Scientist: What surface does our nanobody cover on this BTB domain-containing protein from Ciona intestinalis?

The target is: MASSKLLSCDGHFDFIMDMLVKQRNNREYCDVTLVAEGQKFPAHRAILAASSKYFHTMFSSQMKEKFEKEIRIKEVTKVAMKQVIAFIYTNKVLLSEENIDEVLHAASLMQVQDLLALVIQYLSDEISPMNCLHYRQLGILYSLNDLISECDRCIWENFDEVSAQEKFLDIDEVEIEKLISSDELVVESEEVVYECLVGWVKHDLETRKQYFPTLFKHLRLQYVEIDYLSKYIRK

The starting nanobody is: QVQLVESGGGLVQAGDSLRLSCAASGRTDSIPVMGWFRQAPGKERERVASIFWSTGITDYADSVKGRFTISRDNAKRTLYLQMNTLKPEDTAVYYCAAFDLKYKLYWGQGTQVTVSS

The predicted pose of the binder on its target:
């Protein structure tokens, strides 16, 4: 067996990407321009296709388009596109409550999987009583089951605060039943859950009044009523 | 507000096909994503398929890949779910959903699909 060594150089790929960032800034070798909300983003097809299944599919199916081309990306904001492009070239993204919805949408639409993973990590790391209802809706939309479970735990542990929010009234009958029927629900008083349920029904009375009997059964009044009945029956 | 009305459910035999429709009305011009969800008896509601409205890019749950096809008709503001090779485990209430990016997730009332063996 002939001896040989496979050697590697740490940092080589970072150097290449640093040079590609500079080339993009100078519009050198750019062969496509993305357009979001009228703003133009020059880029390299090879880099976009390597990082995004959306662009890989687009460029493969359009192999005859070898010339400079503007591509409009509908329903992606210029703020989100800036973050997606920055991530693709630099592996870094700036996420905040102000941009998270837009960036999540853009990463999902353009199928930039590594960016999507960072957005999901941000959502999980930042769950709080103030945002858990919103993050739960994002979890449902994008099928992020772990995120939904973490949001539910936050809701259960902070039910008094969360159920008082206006956004709670947007939850439909299937989801509110899941939330209030859980043994993990932590409240100081079952009256809090009852008042929450009444407020929820009154918010859309004509549609929701039919659900009240079923939802009412989930109130842990059974626990209180058992104790109450025990006192009265023993008389 | 956005209203969603599902139709096309019913009782079918295993192996049959069924097509669900979801008519969207109201303020639908700001809805970038729509989808189908289902809830089987005693189970949590799960996503079946979703579609990015403007691009037509779709995503499917593993349990329905190759059997179900989500599609849309822009002119009619209607979402479809073509369900082929139905199995008893596909028995559920099927819900149409629409997501307003910053405001609200809208649900339809659901349509029952029952697949007998």
């Amino acid at each position: 067996m002939a001896s040989s060594k496979l050697l590697s150089c740490d940092g080589h790929f970072d150097f290449i990407m640093d040079m590609l960032v500079k080339q993009r800034n100078n519009r050198e070798y750019c062969d496509v321009t993305l357009v979001a909300e009228g703003q133009k983003f020059p880029a390299h097809r090879a880099i976009l296709a390597a990082s995004s299944k959306y662009f890989h599919t687009m460029f493969s199916s359009q192999m005859k388009e070898k010339f400079e081309k503007e591509i409009r990306i509908k329903e992606v904001t210029k703020v989100a596109m800036k973050q997606v492009i920055a991530f693709i070239y630099t592996n870094k993204v700036l996420l905040s409550e102000e941009n998270i919805d837009e960036v999540l949408h853009a990463a999902s639409l353009m199928q930039v999987q590594d960016l999507l993973a960072l957005v999901i990590q941000y959502l999980s790391d930042e769950i709080s009583p103030m945002n858990c209802l919103h993050y739960r809706q994002l979890g449902i939309l994008y099928s992020l089951n772990d995120l939904i479970s973490e949001c539910d735990r936050c809701i259960w542990e902070n039910f008094d605060e969360v159920s008082a929010q206006e956004k709670f009234l947007d939850i439909d009958e299937v989801e509110i039943e899941k939330l209030i029927s859980s043994d993990e629900l932590v409240v100081e008083s079952e009256e809090v859950v009852y008042e929450c349920l009444v407020g929820w029904v009154k918010h859309d009375l004509e549609t929701r009044k039919q659900y009240f009997p079923t939802l009412f059964k989930h109130l842990r009044l059974q626990y209180v009523e058992i104790d109450y009945l025990s006192k009265y029956i023993r008389k | 507000q956005v209203q969603l009305v599902e139709s096309g459910g019913g009782l079918v035999q295993a192996g049959d096909s069924l097509r669900l429709s979801c008519a969207a009305s109201g303020r639908t011009d700001s809805i970038p994503v729509m989808g189908w969800f289902r809830q089987a008896p005693g189970k949590e509601r799960e996503r079946v398929a979703s579609i990015f409205w403007s691009t037509g890019i779709t995503d499917y749950a593993d349990s329905v890949k190759g059997r179900f096809t989500i599609s849309r008709d822009n002119a009619k503001r209607t979402l479809y779910l073509q369900m082929n090779t139905l199995k008893p485990e596909d028995t559920a209430v099927y819900y149409c959903a629409a997501f307003d990016l910053k405001y609200k997730l809208y649900w339809g009332q659901g349509t029952q699909v029952t697949v007998s063996s």

Colleague: A mostly helical patch, with the target's hydrophobic Leu109, Ile140 and Leu141 among polar residues such as Glu75, His105 and Asp172. Numbering is sequential along each chain, not by antibody convention. All structures and binding effects here are computed rather than measured, and could be mistaken.

Scientist: The binder's Pro32 in CDR1 rests on target His105, and its Phe99 in CDR3 on Leu141. Tell me whether P32K/F99L gains or loses affinity.

Colleague: It gains a great deal of predicted affinity and becomes the parent. Lys32 keeps His105 and hydrogen-bonds to the target's Glu75 backbone. Leu99 touches both Leu141 and Tyr142, while the binder's Val33 and Phe52 also reach Tyr142, and its Phe37 reaches Leu141. The smaller leucine may let the surfaces settle closer, though either edit could be responsible.

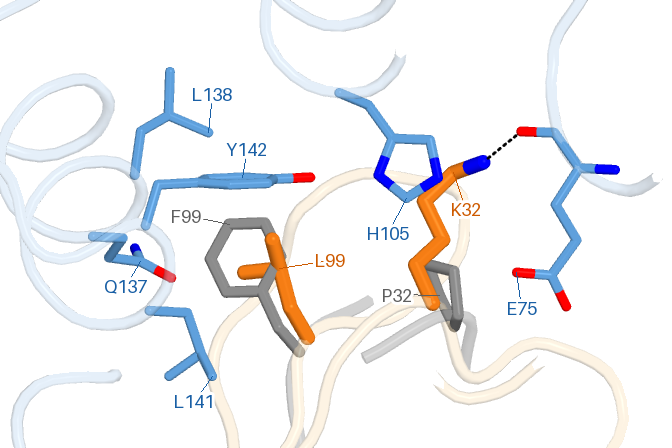
P32K/F99L near target Glu75, His105, Leu141 and Tyr142, with old side chains gray, new ones orange and target residues blue. These views use one predicted model apiece and draw its polar contacts as dashes; a bond that most other predictions lack is treated as absent in the text.

Scientist: In CDR2, Ser54 touches target Glu75, and Thr55 touches Leu109. Is S54R/T55Y a gain or a loss for binding, in your view?

Colleague: Seemingly a large loss, with no reliable binding pose predicted. Arginine might complement glutamate, but two bulky replacements may crowd this loop.

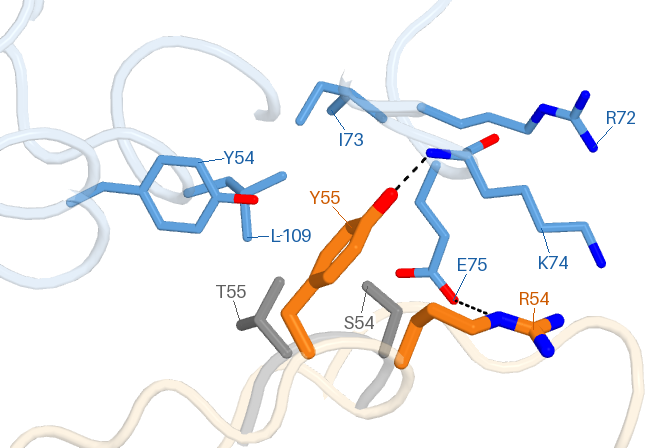
S54R/T55Y near target Tyr54, Glu75 and Leu109.

Scientist: Lys32 holds target Glu75 and His105, while Ser50 in CDR2 grazes Leu141. Is K32Q/S50W a gain-of-affinity change?

Colleague: No, it sharply reduces predicted affinity. The candidate cannot be placed with confidence. Losing the charge or inserting a large tryptophan could each be to blame.

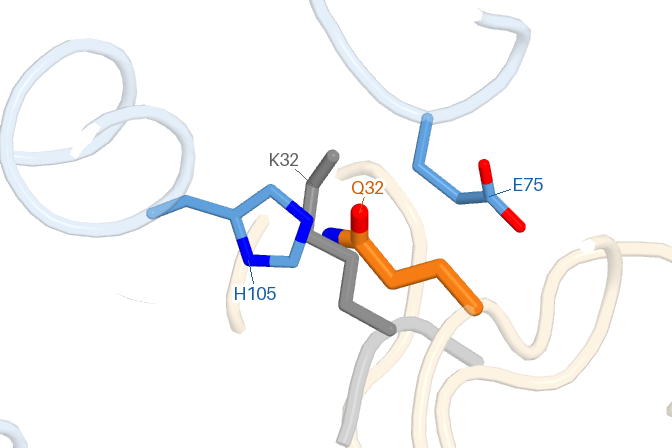
K32Q beside target Glu75 and His105.

Scientist: CDR2's Phe52 lies against target His105, Ser108, Leu109 and Tyr142. CDR3's Leu105 touches target Gln137, Ile140 and Leu141, its backbone hydrogen-bonding to Gln137. Does F52Q/L105I gain or lose affinity?

Colleague: It loses heavily in the prediction, and no dependable pose emerges. Polar glutamine probably replaces the ring poorly, and isoleucine's earlier branching may also hurt.

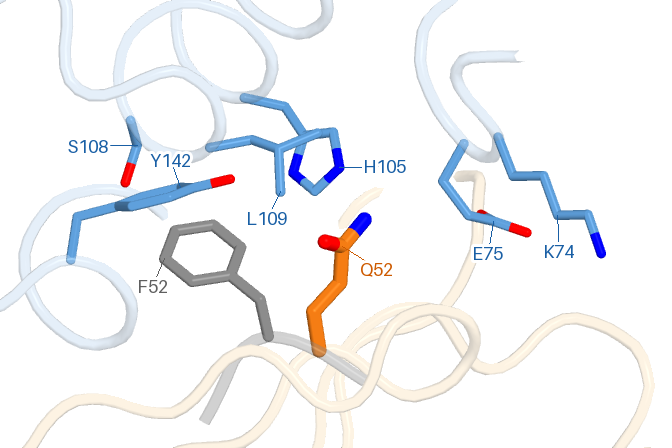
F52Q among target His105, Ser108, Leu109 and Tyr142.

Scientist: In CDR1, Ile31 has no steady partner, and Val33 meets target Leu141 and Tyr142. Would you call I31K/V33M a gain or a loss?

Colleague: A predicted wash, so the parent stays. Lys31 only brushes target Glu75, Met33 keeps valine's partners, and binder Phe52 loses Tyr142. Position 33 seems to tolerate a longer hydrophobic side chain.

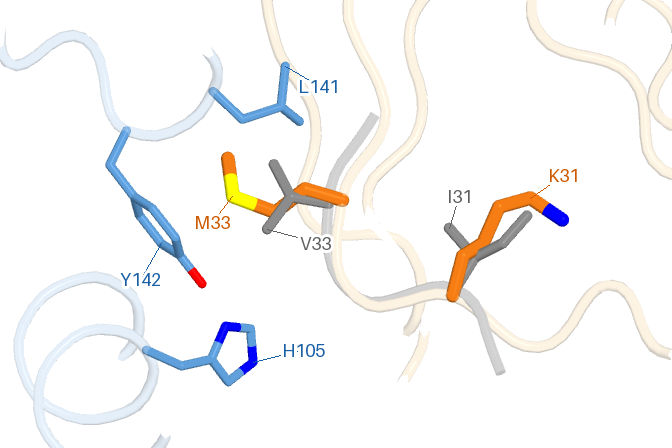
I31K/V33M near target His105, Leu141 and Tyr142.

Scientist: CDR1's Met34 skims target Leu141, which binder Leu105 covers along with Gln137 and Ile140. Does M34V/L105Y improve affinity?

Colleague: No, computed affinity falls steeply. Without a trustworthy pose, I can only suggest that tyrosine is too bulky there or that valine disturbs the nanobody's own packing.

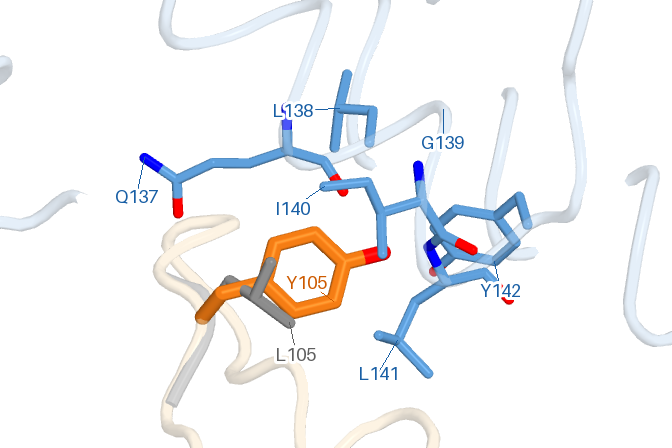
L105Y laid onto the parent's pose, near target Gln137, Ile140 and Leu141.

Scientist: The binder's Lys32 and Phe52 share target His105. Tell me whether K32R/F52I gains or loses affinity.

Colleague: It is predicted to lose a lot, and its placement is uncertain. Arginine keeps the charge and isoleucine the hydrophobicity, so shape probably matters at one or both positions.

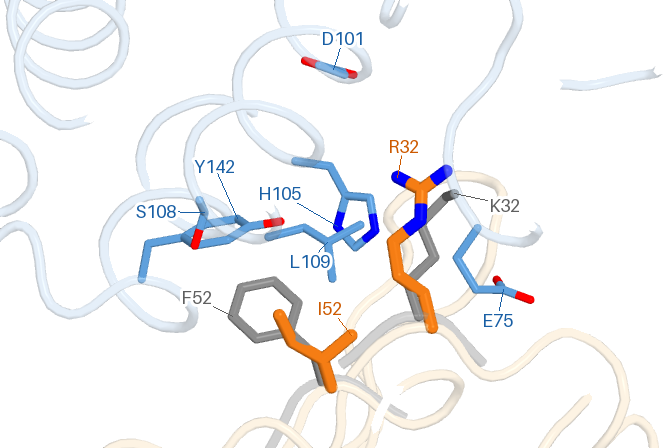
K32R/F52I near target Glu75, His105, Leu109 and Tyr142.

Scientist: Binder Ser54 sits against target Glu75, and binder Leu105 against Gln137, Ile140 and Leu141. Is S54E/L105F a gain or a loss, as you see it?

Colleague: Seemingly a large loss in modelled binding. Glu54 makes a backbone hydrogen bond to Glu75 but brings two negative charges together. Phe105 keeps leucine's packing partners without the hydrogen bond. Binder Tyr103 also loses target His105 and Leu138, and binder Lys104 stops packing against Asp170. Repulsion and a displaced CDR3 may both contribute.

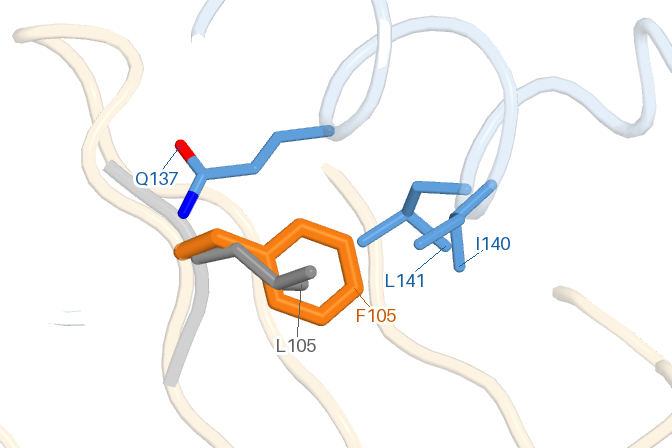
L105F beside target Gln137, Ile140 and Leu141.

Scientist: K32Y/F52H replaces the lysine bonded to target Glu75 and the ring spanning His105, Ser108, Leu109 and Tyr142. Does it raise affinity?

Colleague: No, it greatly reduces expected affinity. Tyr32 keeps His105 but lacks the hydrogen bond, and His52 retains only Leu109. The binder's Val33 and Leu99 lose Tyr142, and its Phe37 loses Leu141, suggesting the whole hydrophobic patch loosens.

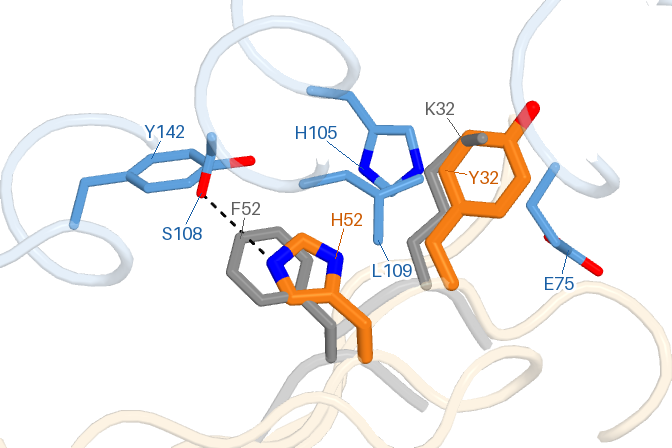
K32Y/F52H near target Glu75, His105, Leu109 and Tyr142.

Scientist: F52L/L105F swaps the binder's ring on target Leu109 with its leucine on Ile140 and Leu141. Does that gain or lose affinity?

Colleague: It loses substantially in the prediction, leaving no convincing pose. The composition is unchanged, so hydrophobicity alone appears insufficient without the matching shape at each site.

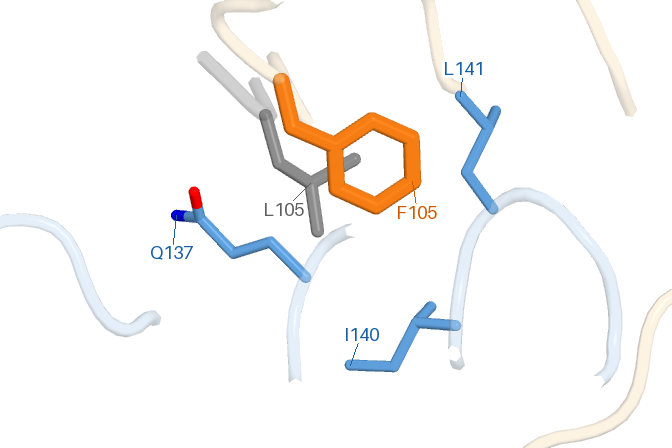
L105F with target Gln137, Ile140 and Leu141.

Scientist: CDR3's Tyr103 touches target Asp101, His105 and Leu138, and hydrogen-bonds to Asp101's backbone. Binder Phe52 also leans on His105. Do you see F52H/Y103Q as a gain or a loss?

Colleague: A large predicted loss. His52 again keeps just Leu109, while Gln103 touches target Asp101 and His134 without that bond. Neither covers His105, and the reduced packing probably costs them.

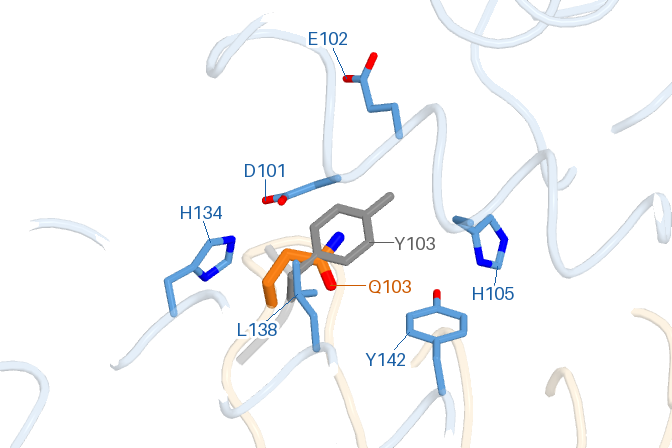
Y103Q near target Asp101, His105, His134 and Leu138.

Scientist: CDR1's Gly35 scarcely reaches target Leu141, and CDR2's Ile57 rests on target Tyr54. Is G35S/I57E a gain-of-affinity change?

Colleague: No, it reduces predicted affinity. Ser35 remains marginal, and Glu57 touches Tyr54 and Leu109. The binder's Val33, Phe37 and Arg47 lose packing against Tyr142, Leu141 and Ser143, respectively. A charge may suit those nonpolar neighbors poorly, or serine may shift nearby side chains.

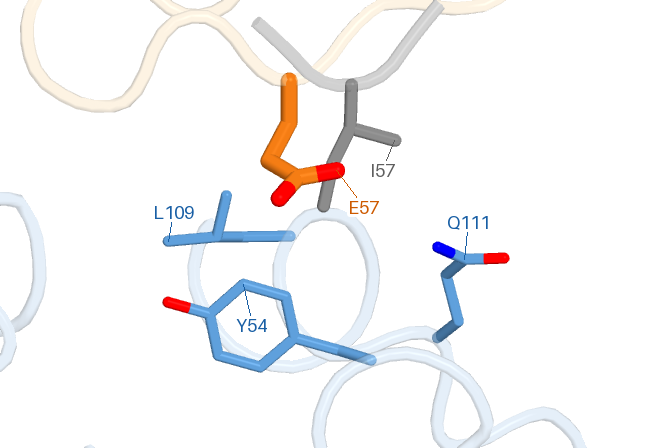
I57E beside target Tyr54, Leu109 and Gln111.

Scientist: Tyr103 covers target Asp101, His105 and Leu138, and its neighbor Lys104 forms a salt bridge with Asp170. Tell me whether Y103N/K104N gains or loses affinity.

Colleague: It loses modelled affinity. Asn103 hydrogen-bonds to Asp101 and keeps Leu138 but misses His105, while Asn104 merely brushes target Gln137. One hydrogen bond probably cannot make up for the missing ring and salt bridge.

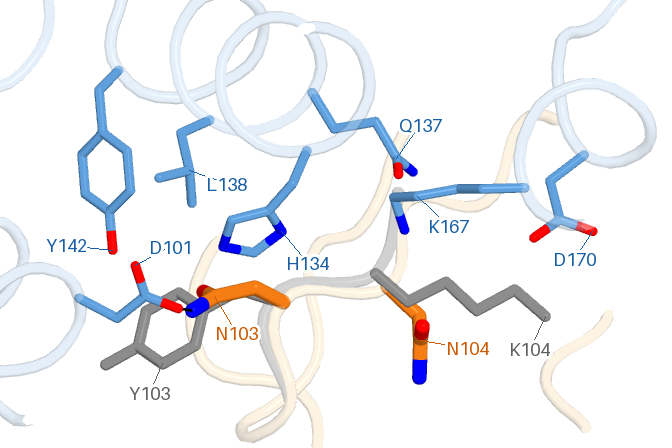
Y103N/K104N near target Asp101, Gln137, Leu138 and Asp170.

Scientist: Val33 touches target Leu141 and Tyr142, and Tyr103 has its hydrogen bond to target Asp101. Is V33I/Y103F a gain or a loss, in your view?

Colleague: Seemingly a gain in predicted binding, and this candidate becomes the parent. Ile33 keeps valine's partners. Phe103 gives up the hydrogen bond but adds target Glu102 and Tyr142 to Asp101, His105 and Leu138, and binder Lys32 gains a salt bridge with Glu102. Dropping the hydroxyl may let the ring seat better, though isoleucine's extra carbon could also help.

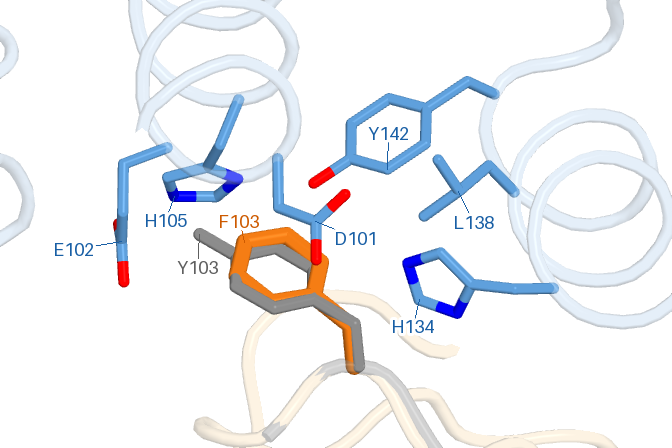
Y103F among target Asp101, Glu102, His105, Leu138 and Tyr142.

Scientist: Thr55 now touches target Glu75 and Leu109, while CDR3's Leu101 grazes Glu102. Does T55S/L101S improve affinity?

Colleague: No, expected affinity is about unchanged, so the parent stays. Ser55 trades its packing for a backbone hydrogen bond to Glu75, while binder Ser54 loses its own bond there. Ser101 stays peripheral, and Phe103 loses target Tyr142 but gains a backbone bond to Gln137. These exchanges may cancel.

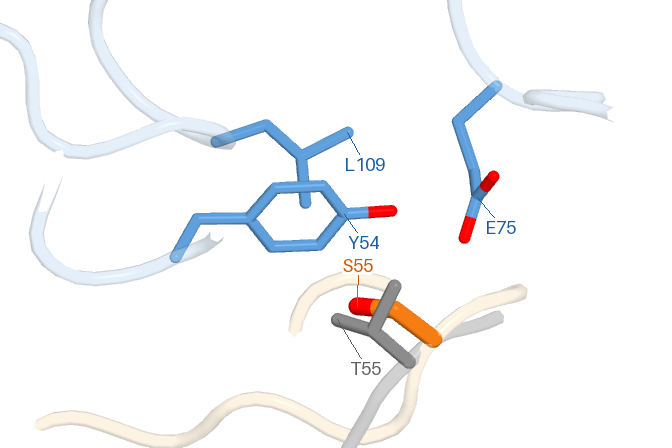
T55S near target Tyr54, Glu75 and Leu109.

Scientist: Phe103 spans target Asp101, Glu102, His105, Leu138 and Tyr142, while Lys104 now only skims Gln137 and Asp170. Does F103L/K104R gain or lose affinity?

Colleague: It loses a great deal of computed affinity. Arg104 forms a salt bridge with Asp170, but Leu103 touches only target Asp101, His134 and Leu138. Binder Lys32 loses its Glu102 bridge, and Thr55 its Glu75 packing. The new charge pair apparently cannot offset this.

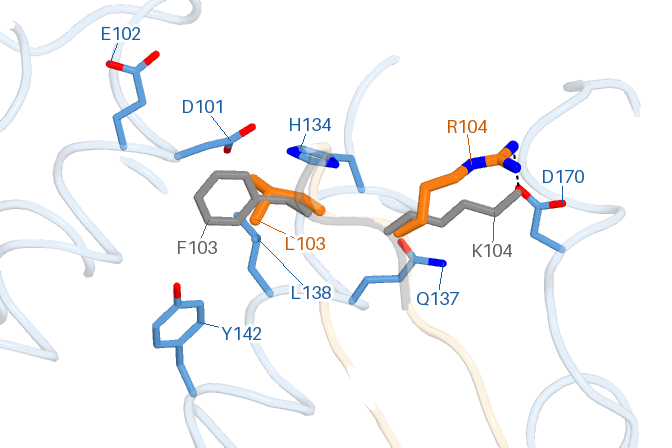
F103L/K104R near target Asp101, Glu102, Leu138 and Asp170.

Scientist: Starting from that same broadly packed ring and lightly engaged lysine, is F103V/K104Y a gain or a loss?

Colleague: A predicted loss. Val103 touches target Asp101, His134 and Leu138 and makes a backbone hydrogen bond to Lys167. Tyr104 hardly reaches Asp170, and binder Lys32 again loses its bridge. A small aliphatic side chain seems unable to do the ring's job.

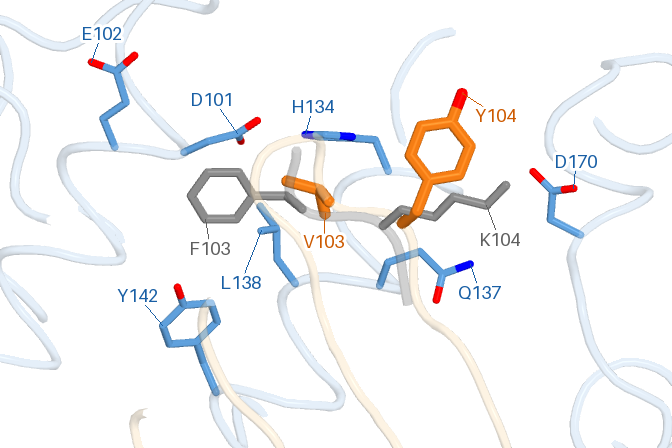
F103V/K104Y near target Asp101, His134, Leu138 and Asp170.

Scientist: Which design comes out best overall?

Colleague: The one carrying P32K/V33I/F99L/Y103F, predicted to bind far better than the start, with a confidently modelled interface.

Its sequence is: QVQLVESGGGLVQAGDSLRLSCAASGRTDSIKIMGWFRQAPGKERERVASIFWSTGITDYADSVKGRFTISRDNAKRTLYLQMNTLKPEDTAVYYCAALDLKFKLYWGQGTQVTVSS

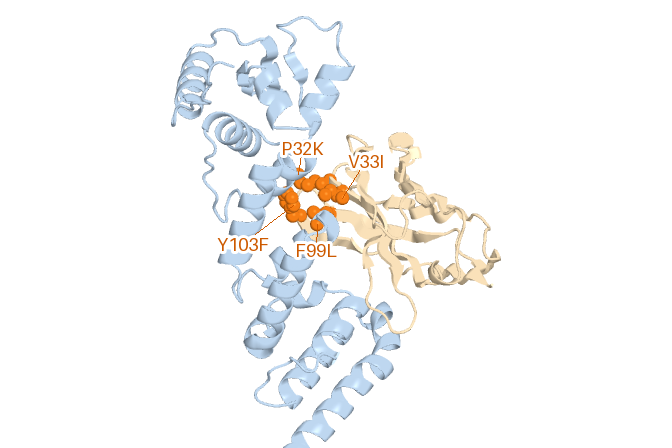
The final complex, with the target pale blue, the binder pale orange and side chains that differ from the start as orange spheres.

Scientist: So what does this target want from a binder?

Colleague: The predictions favor closely fitted hydrophobic cover over the target's His105, Leu109, Leu138, Ile140, Leu141 and Tyr142. On the binder, that means phenylalanine at 52 and 103, leucine at 99 and 105, and a hydrophobic residue such as isoleucine at 33. Around these, they favor Lys32 near target Glu102, small polar residues at 54 and 55, and nonpolar Ile57. Because edits come in pairs, each preference is an inference.

The binder's framework also takes part, though it is never varied. Its Phe37 and Trp107 cover target Ile140, its Glu44 pairs with Lys178, and its Arg45 with Asp172 and Glu175.

The predictions argue against replacing binder Phe52, removing the ring at 103, adding one at 105, crowding CDR2 with bulky residues, or putting a negative charge at 54 or 57.